# Designing a minibinder against a HicA family toxin

The target is a type II toxin-antitoxin system HicA family toxin.

Target sequence: MPKLAPLDWKRLVRVFEADGFTIDHHHGSHIVMVKDGVPRPVVIPKRKDVARFIIANNMRTAGMTKERFFKLLDG

Starting binder: MLTAEEIEEEARRAVARYIDSLDPKTFWELYNSNDEEAIRRGNRKFVERVKPDVEAEEAEDLFIQQYLELAHERAEEEEERRR

Co-folded model of the target and the binder:
Amino acid sequence: MPKLAPLDWKRLVRVFEADGFTIDHHHGSHIVMVKDGVPRPVVIPKRKDVARFIIANNMRTAGMTKERFFKLLDG
Amino acid sequence: MLTAEEIEEEARRAVARYIDSLDPKTFWELYNSNDEEAIRRGNRKFVERVKPDVEAEEAEDLFIQQYLELAHERAEEEEERRR
């Protein structure tokens, strides 16, 4: 399995949209995405190089495995 | 040296403490505003605690991320109760 690396925020948004999240709103420099049945939103900072532990926390919030994340990231 | 899991846990604790310190009026003002400055003021101790292992900018991003996660969850729960 590939190693998590910093990623552009637009790619992260696409990954979570593919997993059924929708953009709820923007809060300053962050995007808030929600999905029915998930108690907390996925929150993504608007940066070209979103840090690995930020991405890992997004995956934890979404209940997404690393395998599924990379599948959605690359198709 | 802190692991990613330890950093995330430290952030969760710091965020919970910060939100719990807010009176209800201030909580809703922050929740409904686009003002990140107040959130940054709440993360000072957290940034200092993790700084050797995490860049300040990244630590701030993590704090804001988890702040918005928790604040959204609590706001949604409260709205459901008031309907």

All structures and shifts in binding described here come from computation, not from experiment.

## The binder's fourth helix and its neighbours

The starting design is our incumbent, the one to beat. What happens when it takes on L62Y/L68M?

Prediction: Computed binding goes down sharply. In the incumbent, binder Leu62 rests on target Phe53 and Ile54, and binder Leu68 on target His27, His30 and Val43. The mutant cannot be placed reliably. Tyrosine may be too bulky at 62, but either change could be responsible.

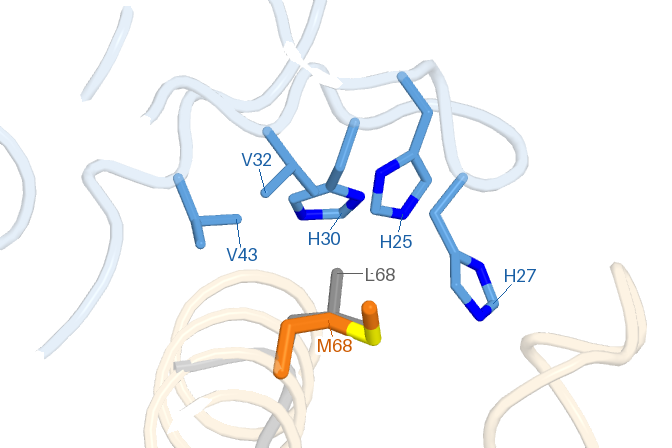
L68M, with the old side chain gray, the new one orange, and target residues including His27, His30 and Val43 blue. Here and below, any dashes link polar atoms that lie close in one sampled model; the description keeps to bonds found in a majority of the models.

How does L30Y/D61S fare?

Prediction: It ranks far worse. Binder Leu30 only grazes target His27, whereas binder Asp61 lies against target Pro45 and Ile54 and forms a salt bridge with Arg47. The mutant has no dependable structure to inspect, but the lost charge is the likelier cause.

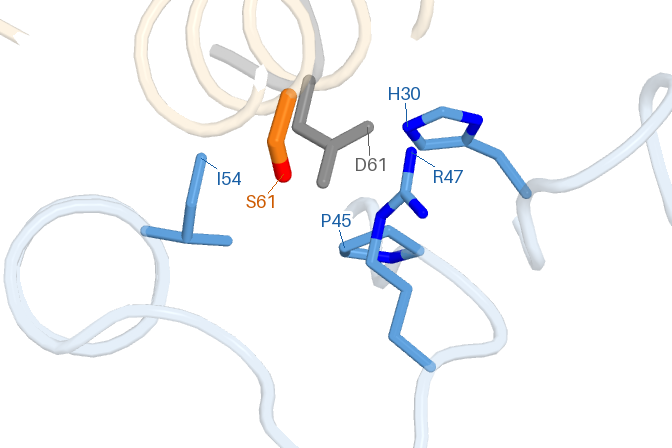
D61S laid onto the incumbent's pose, near target Pro45, Arg47 and Ile54.

What about D61V/E69D?

Prediction: The pair is predicted to be strongly deleterious, and its binding geometry is uncertain. Valine cannot pair with target Arg47, while the shorter aspartate may miss the hydrogen bonds that binder Glu69 makes to target Asn57 and Thr61.

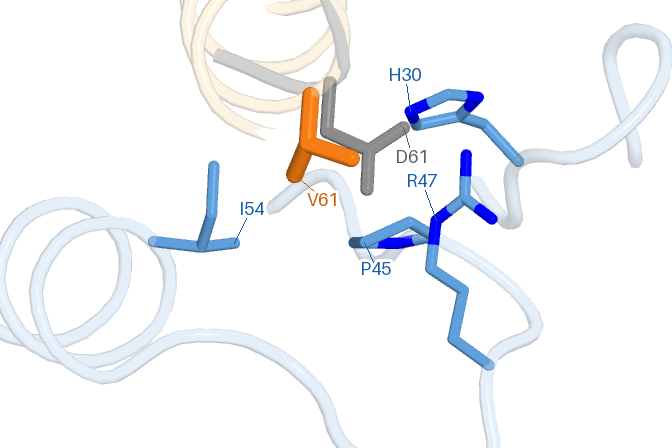
D61V superimposed on the incumbent's pose, beside target Pro45, Arg47 and Ile54.

Where does E36H/E69M land?

Prediction: It ranks about level with the incumbent. Binder Glu36, in the third helix, hydrogen-bonds to target Ser29, whose loop histidine merely brushes. Binder Met69 keeps target Pro41 but gives up the bonds to Asn57 and Thr61. These polar contacts seem dispensable here, though a new contact between binder Glu8 and target Asn57 may compensate.

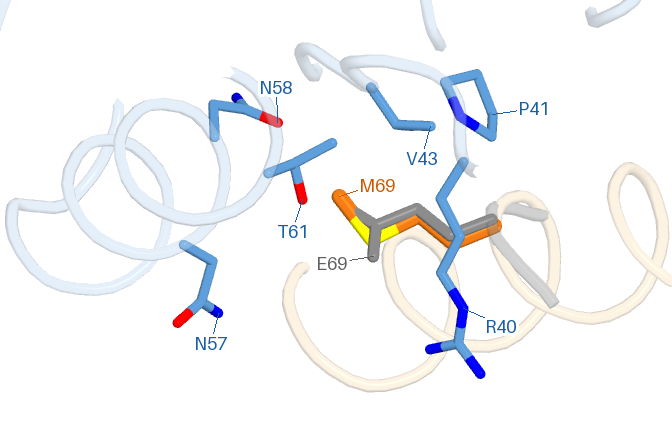
E69M with target Pro41, Val43, Asn57 and Thr61.

## Around target Arg40 and Pro41

What follows from placing two aliphatic side chains, E8L/H72I?

Prediction: Computed binding goes down. In the binder's first helix, Leu8 forfeits the salt bridge to target Arg60. Binder Ile72 keeps target Pro41 and adds Val32, but binder Gln65 and Glu69 each lose a contact with target Asn57. The added packing apparently fails to cover these losses.

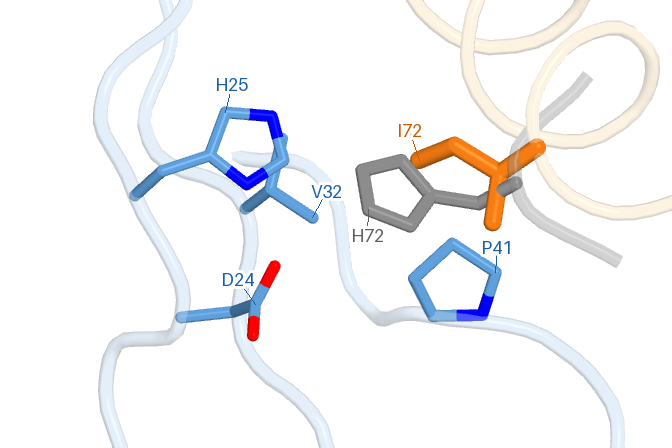
H72I among target Asp24, His25, Val32 and Pro41.

Which way does L62V/E73Q move the ranking?

Prediction: The mutant ranks worse. Binder Val62 still meets target Phe53 but no longer Ile54, and binder Gln73 loses glutamate's salt bridge to target Arg40. Either loss could matter, and this mutant cannot separate them.

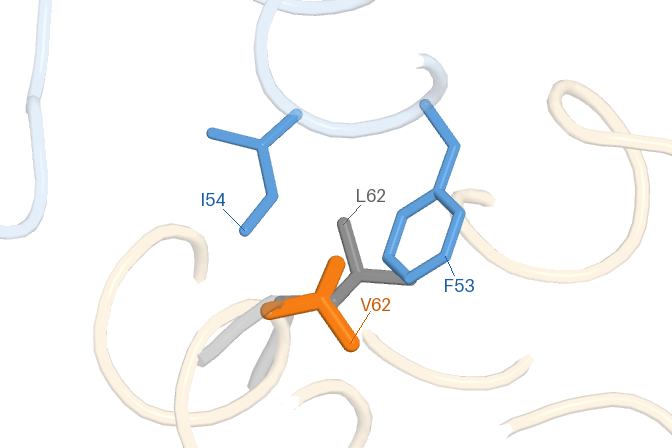
L62V beside target Phe53 and Ile54.

What should we expect of N34H/H72E?

Prediction: It is predicted to be deleterious. His34, in a binder loop, settles against target His27, while binder Ser33 loses its backbone hydrogen bond to that residue. Binder Glu72 retains target Pro41 but brings a negative charge close to target Asp24, a plausible source of repulsion.

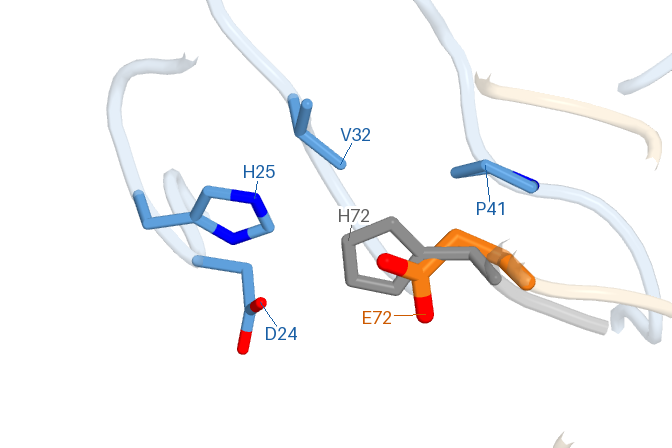
H72E with target Asp24, His25, Val32 and Pro41.

And if the changes are E36H/H72Q?

Prediction: Computed binding falls. Binder His36 trades hydrogen bonds to target Ser29 for bonds to His27, and binder Gln72 still touches target Pro41. The contacts offer no clear explanation. Since E36H also appears in a neutral mutant, suspicion leans toward the loss of the ring at 72.

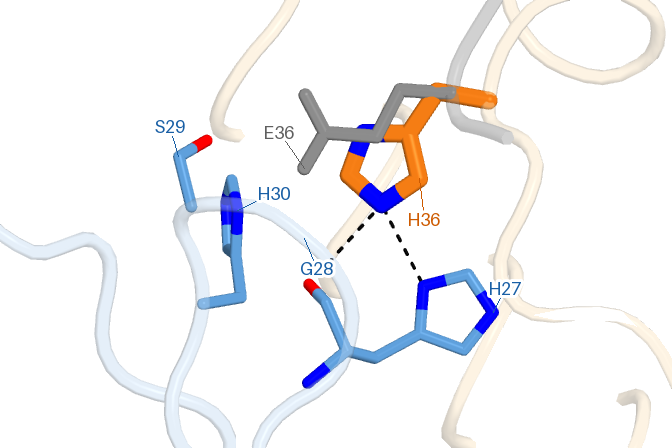
E36H alongside target His27, Gly28, Ser29 and His30.

## Between target Arg47 and His30

What does E57K/D61Q do?

Prediction: It ranks far worse, with no trustworthy bound arrangement. Binder Glu57 and Asp61 both form salt bridges with target Arg47. Reversing one charge and removing the other probably turns an attractive patch into a repulsive one.

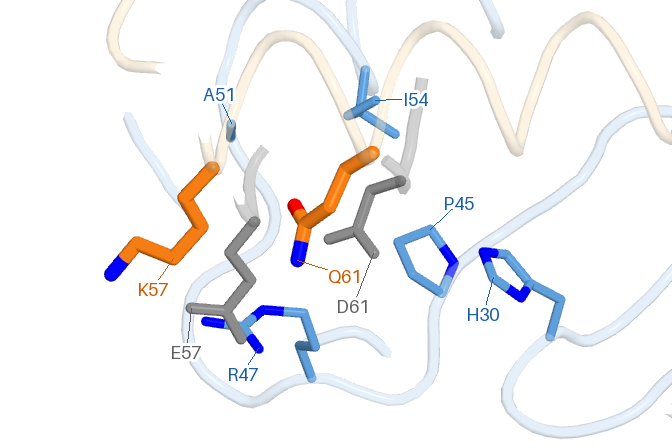
E57K/D61Q near target His30, Pro45, Arg47 and Ile54.

How does N34S/D61E compare?

Prediction: It is predicted to be neutral. Binder residue 34 only skims the target before and after. Binder Glu61 keeps target Ile54 and hydrogen-bonds to His30, but loses the Arg47 bridge. Of the replacements at 61, only this acidic one appears in a tolerated mutant, suggesting that charge matters more than that particular bridge.

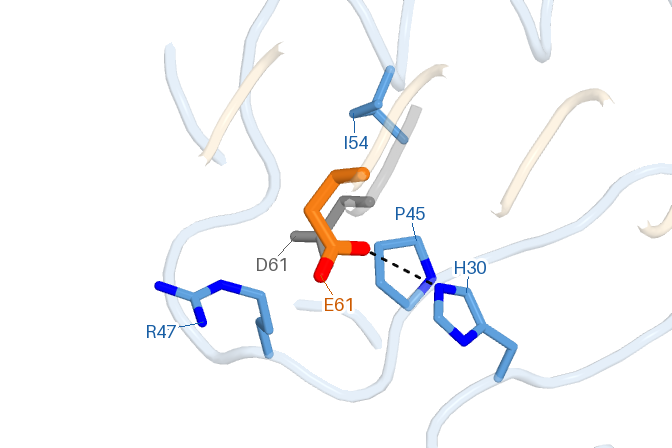
D61E with target His30, Pro45, Arg47 and Ile54.

## Across the target's strands and helix

What comes of two aromatic rings on the fourth helix, I64F/E69Y?

Prediction: Computed binding goes up, and this mutant becomes the incumbent. Binder Phe64 touches target His27 as well as the His30 that isoleucine reached. Binder Tyr69 drops glutamate's hydrogen bonds and lies across target Arg40, Pro41 and Val43. Broad rings plausibly cover this surface more fully, although binder Glu8 also gains a salt bridge to target Arg40, and neither change can claim sole credit.

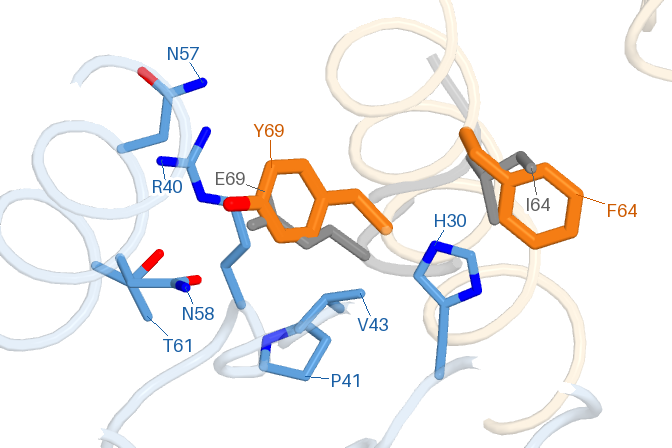
I64F/E69Y with target His30, Arg40, Pro41 and Val43.

With those rings carried forward, what does A4D/H72Y do?

Prediction: It is predicted to be beneficial, and both changes stay. At binder position 4, alanine's contact with target Phe53 gives way to aspartate's salt bridge with Arg52. Binder Tyr72 keeps target Pro41 and extends to Val34. The charge pair, the larger ring or both may supply the gain.

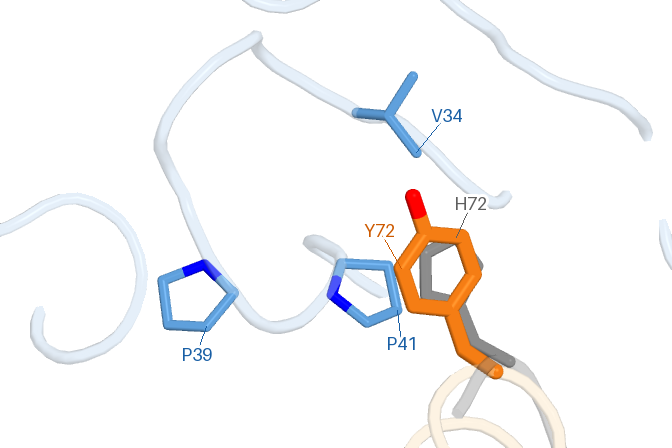
H72Y beside target Val34, Pro39 and Pro41.

What if two side chains are now shortened, with E58D/L62A?

Prediction: The mutant ranks better and takes over as incumbent. Binder Asp58 preserves contact with target Ala51 and Phe53 and adds a salt bridge to Arg47. Binder Ala62 keeps target Phe53 but releases Ile54. Valine lost that contact too, so the setback with L62V/E73Q may owe more to Gln73, or the new bridge may outweigh a cost here.

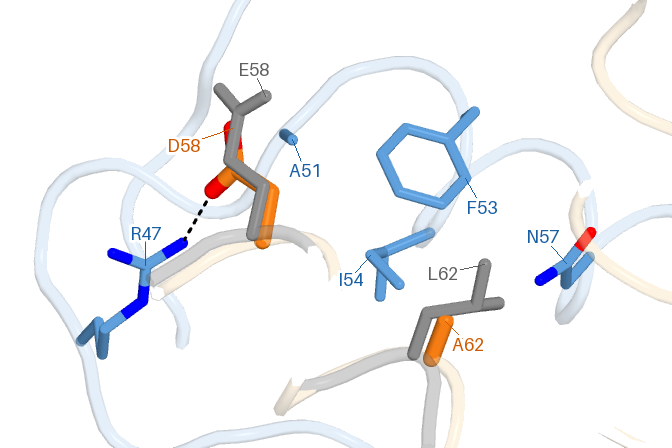
E58D/L62A with target Arg47, Ala51, Phe53 and Ile54.

## From target His27 to Val43

How does this incumbent respond to N34K/L68F?

Prediction: Computed binding goes down. Binder Asn34 by now hydrogen-bonds to target His27 and touches Gly28, whereas lysine hardly reaches the target. Binder Phe68 exchanges target His30 for Val32, and neighbouring binder Tyr69 loses target Val43. Both sites may contribute.

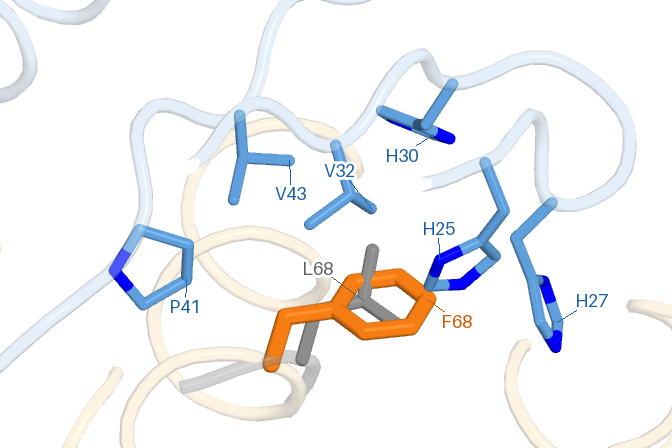
L68F among target His27, His30, Val32 and Val43.

What is the effect of N34K/Y69Q?

Prediction: It ranks worse. Binder Lys34 leans on target His25 and His27 without asparagine's hydrogen bond. Binder Gln69 bonds to target Arg40, Asn57, Thr61 and the Pro41 backbone, but leaves Val43, and binder Glu8 loses its bridge to target Arg40. Extra hydrogen bonds need not pay, since polar groups must shed water to form them.

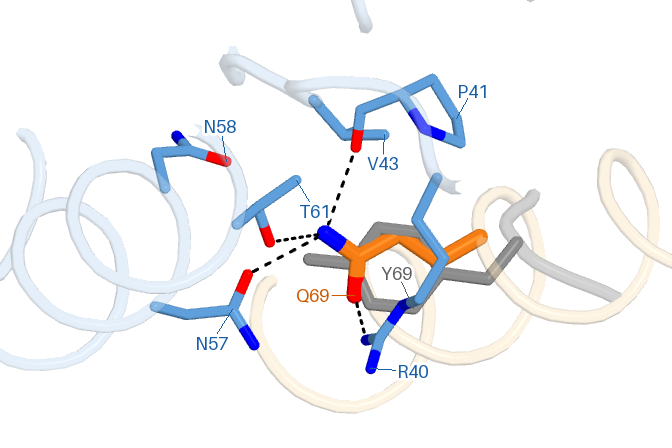
Y69Q with target Arg40, Pro41, Val43, Asn57 and Thr61.

What happens with two positive charges, N34K/E36R?

Prediction: Computed binding drops steeply. Binder Lys34 again lacks the hydrogen bond to target His27, and binder Arg36 loses glutamate's bonds to target Ser29. The fall exceeds those of the other N34K mutants, which points to arginine or to releasing both holds on this stretch together.

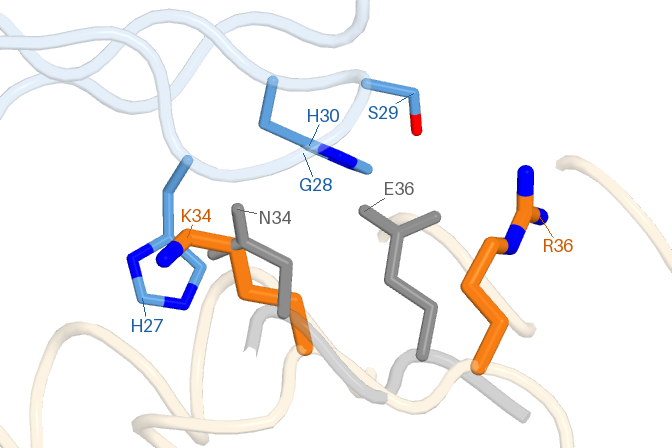
N34K/E36R alongside target His27, Gly28, Ser29 and His30.

Where does R40E/L68F rank?

Prediction: It ranks worse. The binder's own residue 40, in the third helix, has no lasting target contact as either arginine or glutamate. Binder Phe68 again swaps target His30 for Val32, and binder Tyr31 again leaves target His27. The repetition implicates phenylalanine, though an indirect effect of the charge reversal remains possible.

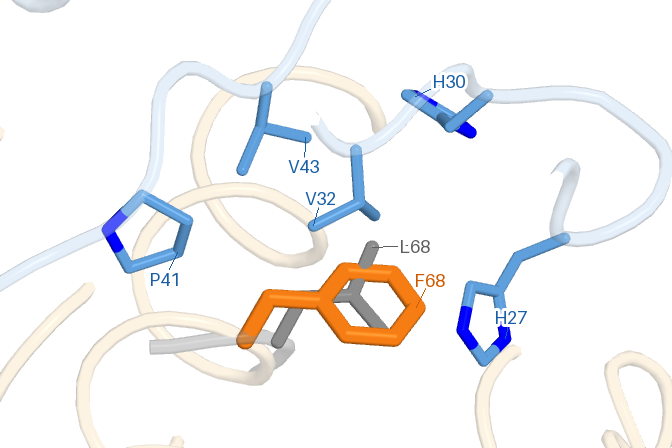
L68F near target His27, His30, Val32, Pro41 and Val43.

What about the adjacent changes L68F/Y69Q?

Prediction: Together they are predicted to be strongly deleterious. Binder Phe68 now keeps target His30 and gains Val32 but loses His27, while binder Gln69 again takes hydrogen bonds in place of target Val43. Each change has appeared in milder setbacks, so their costs may accumulate.

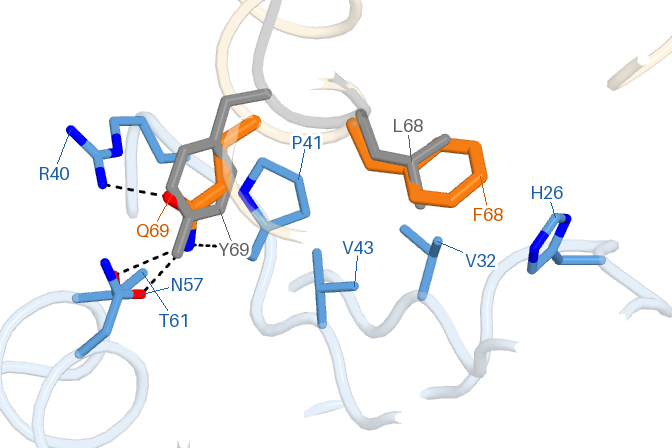
L68F/Y69Q with target Val32, Arg40, Pro41, Val43 and Asn57.

## The whole interface

The best design overall carries A4D/E58D/L62A/I64F/E69Y/H72Y. It ranks far better than the start, and its interface is modelled with confidence.

Final binder: MLTDEEIEEEARRAVARYIDSLDPKTFWELYNSNDEEAIRRGNRKFVERVKPDVEAEDAEDAFFQQYLYLAYERAEEEEERRR

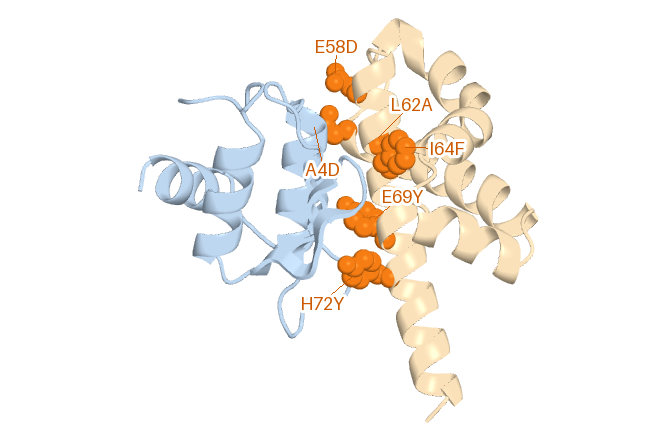
The final complex, with the target pale blue, the binder pale orange and side chains that differ from the start as orange spheres.

So what does this target want from a binder? Every change came paired with another, so preferences at single positions are inferences.

The binder's fourth helix carries most of the interface. The predictions favor aromatic rings at 64, against target His30, at 69, across target Arg40, Pro41 and Val43, and at 72, where tyrosine in the final model covers target Val32 and Pro41 and hydrogen-bonds to Asp24 and His25. They favor keeping leucine at 68. Binder Gln65, never varied, bonds to the target backbone at Val43 and Ile54.

They also favor acidic side chains facing the target's arginines: binder 57, 58 and 61 around Arg47, binder 4 at Arg52, and binder 8 at Arg40 and Arg60. With binder Asp58 present, alanine at 62 suffices against target Phe53. At the edge, binder Asn34 and Glu36 supply hydrogen bonds to target His27 and Ser29.

The predictions argue against removing the binder's negative charge at 61, placing positive charges at 34, 36 or 57, putting large rings at 62 or 68, and giving up the tyrosine at 69 or the ring at 72.